The starting design was a 114-residue nanobody (VHH) modelled against an archaeal protein of the ribosomal L7Ae/L30e/S12e/Gadd45 family. Nothing was measured in a lab: every structure and outcome here was computed. Residues are numbered sequentially along each chain, not by an antibody scheme.

Target: MEILIEIKKLIGSEKLIIGADRVLKYLKAGKIEKVILASNCNKDVFGEIEHFANFSEVKIEKLDIPNDELGTVCKKPFSVAVVGILK

Starting design: QVQLVETGGGLVQPGGSLRLSCTASGFDFSKQFMTWYRQAPGKQRELVAVISGSGRYKNYTDSVRGRFTISRDNTKNMVYLQMNSLKPEDTAVYYCNVLISDSWGQGTQVTVSS

Here is the predicted structure of the unmutated complex.
């Protein structure tokens, strides 16, 4: 529940990264503090996130929220499977 | 304009129950995550419960888990909080809100006392 409040506080800021491709880019650059995943995140995407996160002290939180509802939380008109929070 | 009206608060003995209601208007209610917050005197407002637009996702702060139930009726634009096994520490003003909103209504007072 705290993670939903954290996302709300960061809406519109540069610290909230939306989308798998962007999150992977920042994750590979070592700039991600936390990754948040929708419950129905694609398994290939999840595996790729996990792979790079395991080599750093990045926190991963998988929500019991599907990607359409996570998109609503992020104030996006599209589904969001992956959200990142920058350091 | 988001409008939220909380009702159903009152004075109740420990172990008692109350059902709070929230009437919502001015937004696409069925798509929004709805919340209940509470604020005790001298404390910060805290998130108590959250429910997704569909109602399929629900979550609670640890201190109320198993005692409180959040629900919604999208045909009536209503959010509810069923509060069972109330304790003195549940005493607070309770507010409903849209998860992503910073606008607050008047709230409804809940007092749990002998």

The binder sat across a largely helical patch. In CDR1, Phe33 lay against target Ile65, Glu69 and Val73, while framework Leu47 covered target Met1 and Ile5. CDR2 reached from target Met1 and Leu4 to Asp64, Ile65 and Glu69, and CDR3 met target Leu4, Lys8, Val73 and Lys75.

## Design 1: S52G/S54A/Y57G

The predicted effect of S52G/S54A/Y57G was a large drop in target engagement relative to the start. In CDR2, Ser52 and Ser54 had hydrogen-bonded to target Glu69, and Tyr57 had rested on target Leu4, Asp64 and Ile65. Without those hydroxyls and the ring, no reliable pose emerged, though the three losses could not be separated.

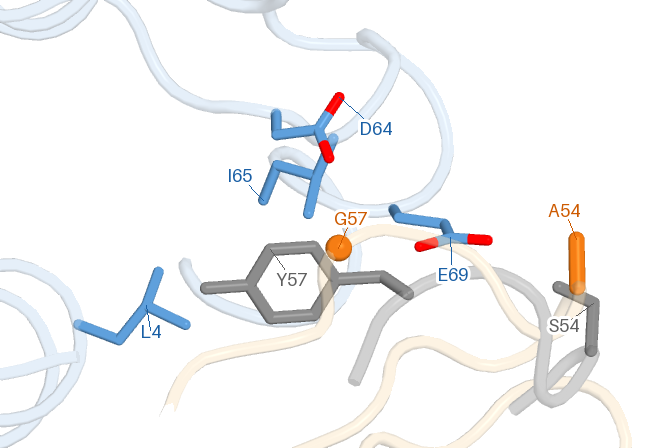
Y57G and S54A beside target Leu4, Asp64, Ile65 and Glu69, with old side chains gray, new ones orange and target residues blue. Dashes in these pictures mark polar contacts in a single prediction; the discussion ignores those that don't recur across predictions.

## Design 2: Y57I

The Y57I variant showed greatly reduced predicted binding and could not be placed with confidence. Isoleucine is hydrophobic but shorter and branched, so the surface formed by target Leu4, Asp64 and Ile65 probably needed tyrosine's reach, flat ring or hydroxyl.

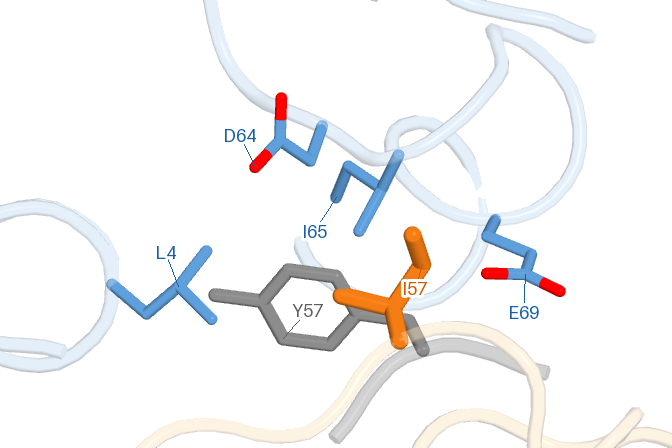
Y57I beside target Leu4, Asp64, Ile65 and Glu69.

## Design 3: L99D

Were the binder to take on L99D, the expected result would be a large loss of binding. Leu99 in CDR3 had nestled against target Leu4 and Val73, with a backbone hydrogen bond to target Lys8. Aspartate left the pose uncertain, plausibly because burying a charge among nonpolar side chains is costly.

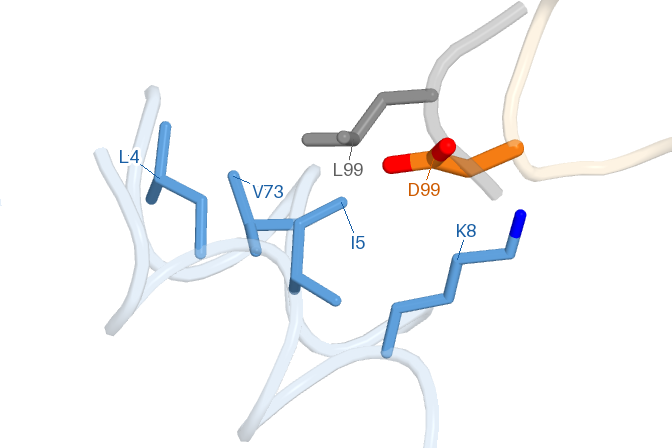
L99D laid onto the earlier pose, with target Leu4, Ile5, Lys8 and Val73.

## Design 4: K31S

For K31S, predicted binding was about flat. Lysine and serine alike only grazed target Thr72, suggesting that this CDR1 side chain contributed little. The substitution was not kept.

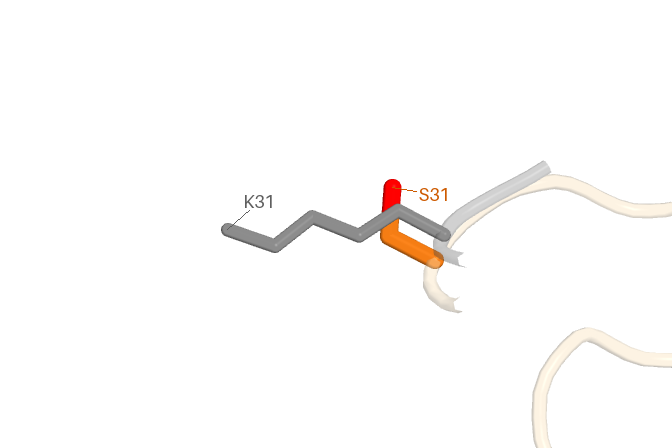
K31S, with no target residue near enough to draw.

## Design 5: Q32D/S101H

The modelled interface after Q32D/S101H was plausibly less stable. Gln32 had only brushed target Thr72, and Ser101 had bonded to target Lys8 through its backbone. With no dependable pose for the variant, the contacts did not explain the decline.

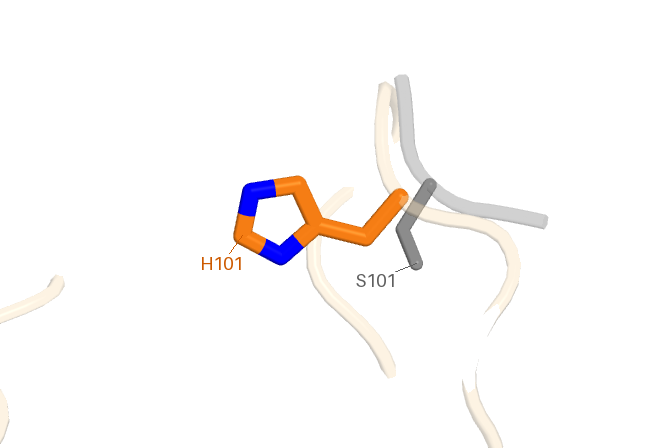
S101H, with no target residue near enough to draw.

## Design 6: N59I

With N59I in place, the binder was predicted to bind far worse. Asn59 in CDR2 had leaned on target Met1, and the variant found no convincing pose. Although methionine is nonpolar, a polar partner may better suit this end of the target chain.

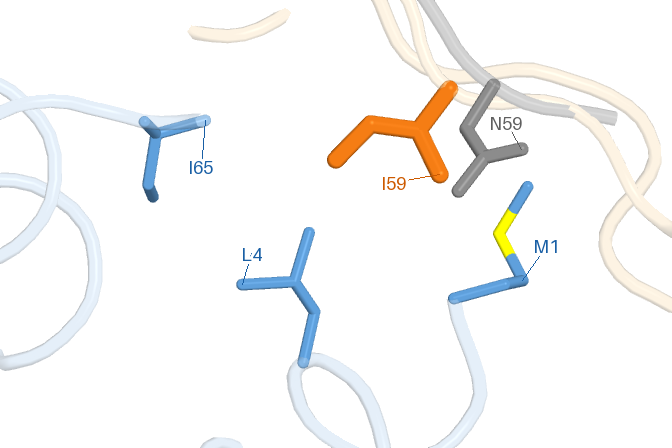
N59I beside target Met1, Leu4 and Ile65.

## Design 7: N59Y/L99Y

N59Y/L99Y sharply reduced computed engagement relative to the running best, still the starting design. Tyrosines replaced the residues facing target Met1 and target Leu4 and Val73, and the pose became unreliable. Bulk at position 59 or a buried hydroxyl at 99 could have been responsible.

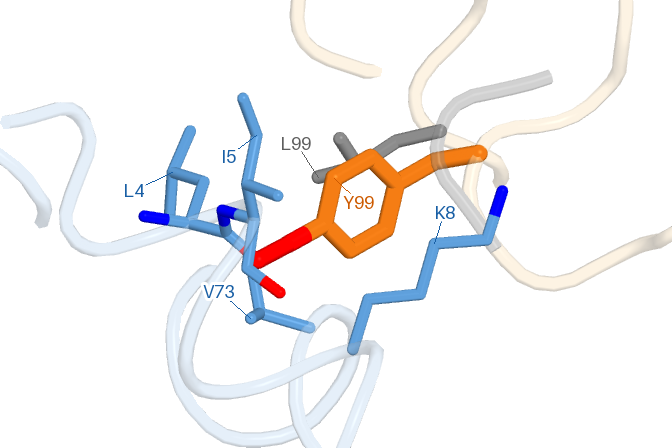
L99Y beside target Leu4, Ile5, Lys8 and Val73.

## Design 8: N59D/S101D

The N59D/S101D variant showed improved predicted binding and became the running best. Asp59 stayed against target Met1 and added a hydrogen bond to its backbone, while Asp101 gave up the backbone bond to target Lys8. Elsewhere, Ser54 gained a backbone bond to target Glu69, and Val50 lost its packing against target Leu4. A carboxylate plausibly suited the target's amino terminus, but neither substitution was tested alone.

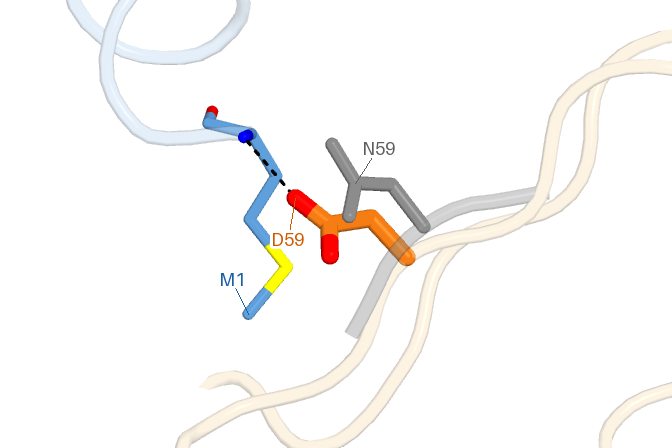
N59D beside target Met1.

## Design 9: S52N/Y57T

Taking on S52N/Y57T brought a large predicted loss of binding. Asn52 hydrogen-bonded to target Glu69, which Ser52 by then scarcely reached, but Ser54 lost both its bonds to that glutamate. Thr57 merely skimmed target Asp64 and Ile65 and no longer met target Leu4, again suggesting a need for the larger tyrosine.

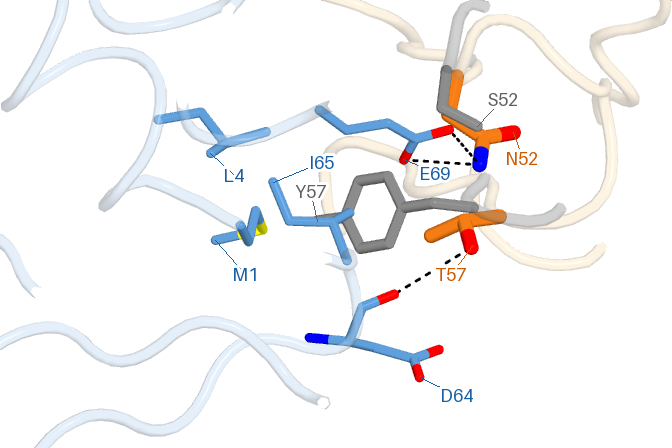
Y57T and S52N beside target Met1, Leu4, Asp64, Ile65 and Glu69.

## Design 10: G53R

For G53R, predicted binding was down. Gly53 had hardly contacted target Glu69, whereas arginine formed a salt bridge with target Asp68 and both bonded to and lay against target Thr72. Ser54, however, lost its backbone bond to target Glu69. Glycine may have allowed a CDR2 shape worth more than the added contacts.

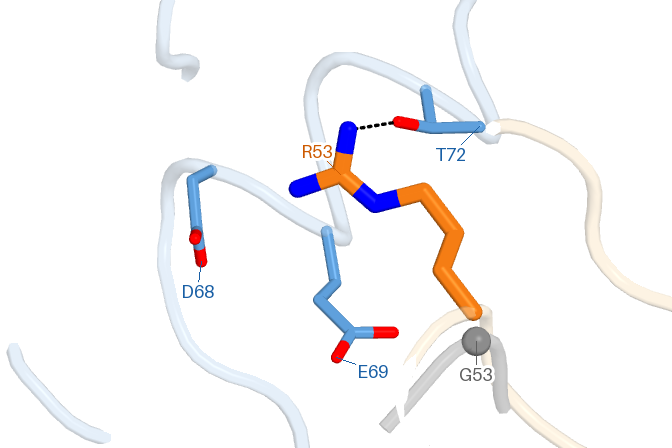
G53R beside target Asp68, Glu69 and Thr72.

## Design 11: L99F/I100V/D102L

The modelled interface after L99F/I100V/D102L was plausibly more stable, and all three were carried forward. Phe99 kept the backbone bond to target Lys8 and extended its packing from target Leu4 to Ile5 and Lys8. Val100 met target Val73 and Lys75 as isoleucine had. Leu102 gave up the salt bridge to target Lys8, while Asp101 gained one with target Lys75. Broader nonpolar coverage may have helped, but the credit belonged to the set.

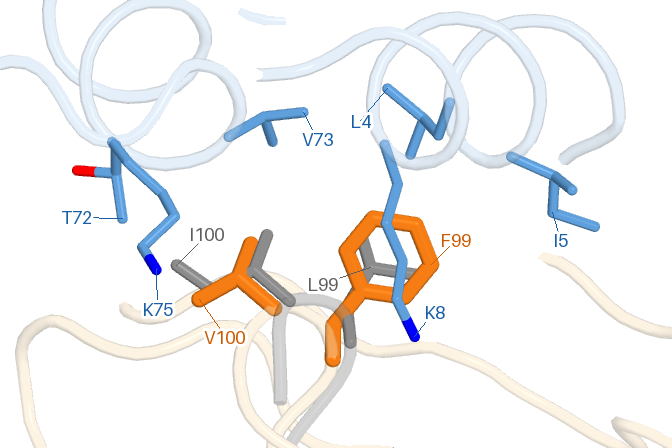
L99F and I100V beside target Leu4, Ile5, Lys8, Val73 and Lys75.

## Design 12: V50L

With V50L in place, the binder was predicted to bind better, making this the running best. Both side chains sat against target Met1, so the contacts alone did not explain the gain. Leucine's extra carbon may have filled the space more snugly.

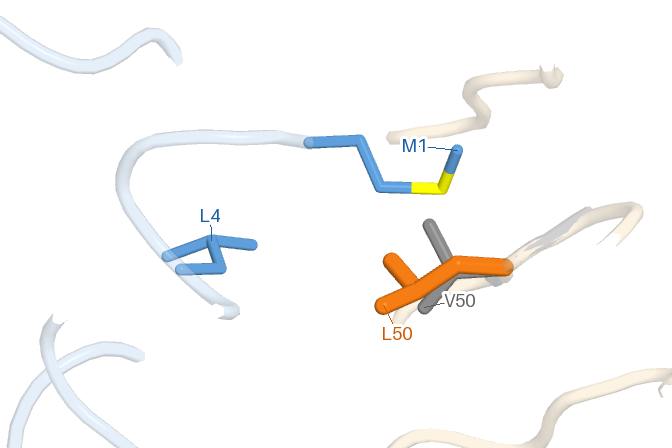
V50L beside target Met1 and Leu4.

## Design 13: K31R/G53R

The computed effect of K31R/G53R was far weaker engagement than in the running best. Arg31, like lysine, only grazed target Thr72, while Arg53 again packed and hydrogen-bonded there, this time without a salt bridge. The result fitted a preference for glycine at 53, though Arg31 could have contributed.

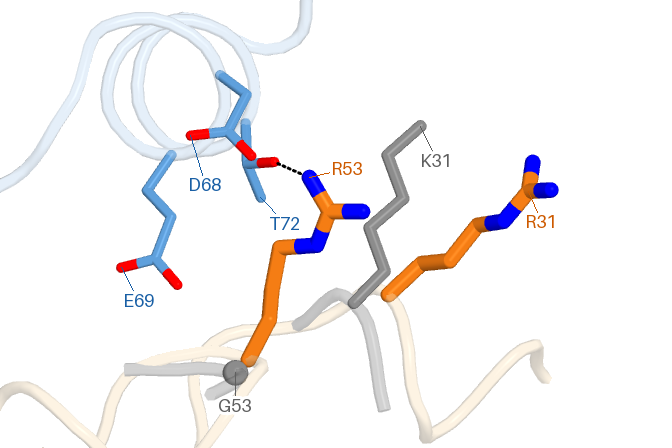
G53R and K31R beside target Asp68, Glu69 and Thr72.

## Design 14: K31H/F99Q

The K31H/F99Q variant showed much poorer predicted binding and had no trustworthy pose. Lys31 had been peripheral, whereas Phe99 had covered target Leu4, Ile5 and Lys8. Trading that ring for a polar amide was the likelier cause, echoing L99D.

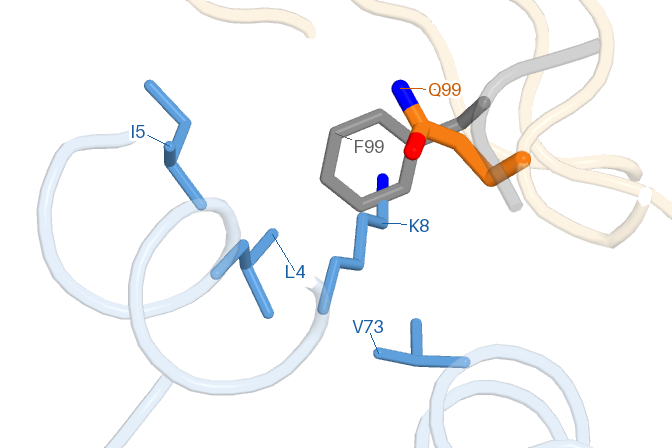
F99Q beside target Leu4, Ile5, Lys8 and Val73.

## Design 15: S54T/V100I/L102F

Adopting S54T/V100I/L102F led to a steep loss of modelled binding. Thr54 kept a hydrogen bond to target Glu69 but lacked serine's backbone bond. Ile100 still met target Val73 and Lys75, and Phe102 pressed against target Lys8, which leucine had only brushed. Threonine's branch may have disturbed CDR2, but added bulk in CDR3 was also a possible cause.

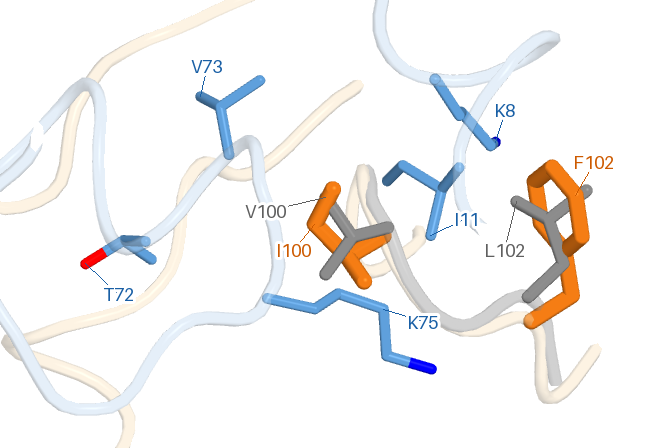
V100I and L102F beside target Lys8, Ile11, Thr72, Val73 and Lys75.

## Design 16: L50F/D59N

For L50F/D59N, predicted binding was far down. Phe50 lay on target Glu2, Leu4 and Ile5 instead of Met1, and Asn59 bonded to target Glu2 instead of the Met1 backbone. Binder Leu47 and Tyr57 also lost their contacts with target Met1. The hold on the terminus had apparently unravelled, through crowding, the lost charge or both.

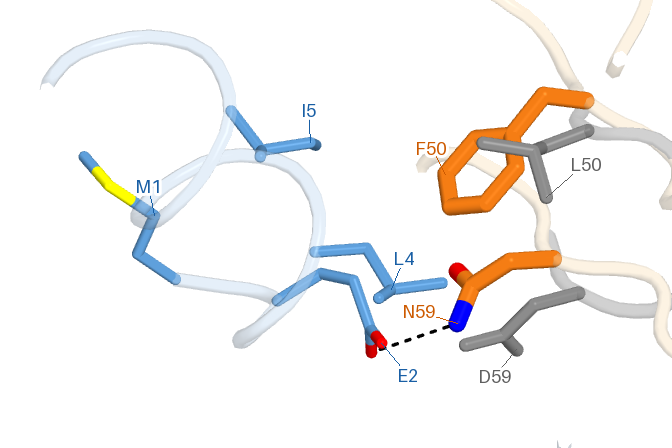
L50F and D59N beside target Met1, Glu2, Leu4 and Ile5.

## Design 17: Q32E/F99L/L102D

The modelled interface after Q32E/F99L/L102D was plausibly far less stable. Glu32, like glutamine, scarcely reached target Thr72. Asp102 restored the salt bridge to target Lys8, but Leu99 kept only its backbone bond to that lysine, and Tyr57 came away from target Leu4. This suggested that packing mattered more here than the charge pair, though no substitution was isolated.

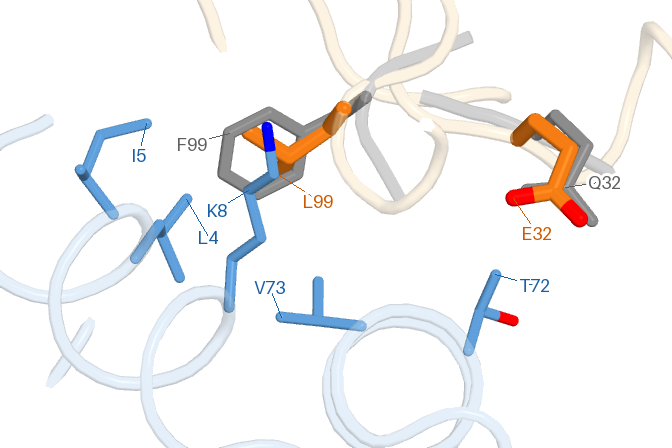
F99L and Q32E beside target Leu4, Ile5, Lys8, Thr72 and Val73.

## The final design

The overall best was design 12, carrying V50L/N59D/L99F/I100V/S101D/D102L. It had a confidently modelled interface and far better predicted binding than the start.

Final design: QVQLVETGGGLVQPGGSLRLSCTASGFDFSKQFMTWYRQAPGKQRELVALISGSGRYKDYTDSVRGRFTISRDNTKNMVYLQMNSLKPEDTAVYYCNVFVDLSWGQGTQVTVSS

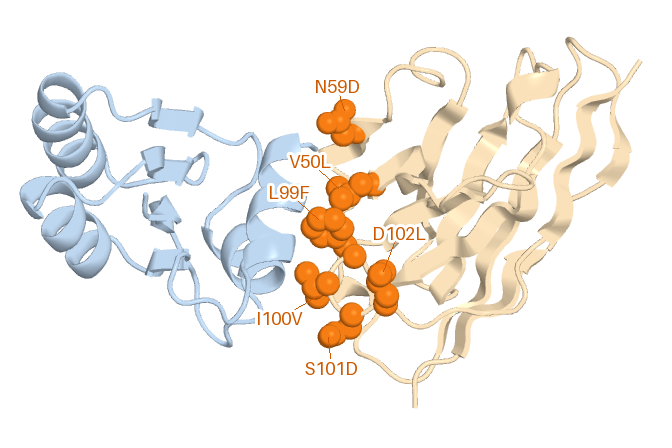
The final complex, with the target pale blue, the binder pale orange and side chains changed from the start as orange spheres.

## What this target wants

The predictions favored enclosing target Met1 with aliphatic Leu47 and Leu50 while Asp59 and Tyr57 hydrogen-bonded to its backbone. They also favored aromatic rings at binder positions 33, 57 and 99 over the nonpolar patch of target Leu4, Ile5, Ile65 and Val73. A compact Val100 met target Val73 and Lys75, Ser54 beside Gly53 held target Glu69, and framework Tyr37 and the Phe99 backbone bonded to target Lys8.

The predictions argued against shrinking Tyr57 and against aspartate at 99, isoleucine at 59 or arginine at 53. Other polar residues at 99, phenylalanine at 50 and threonine at 54 were suspect, though tried only in combination. New salt bridges did not make up for lost packing or a weakened hold on target Glu69.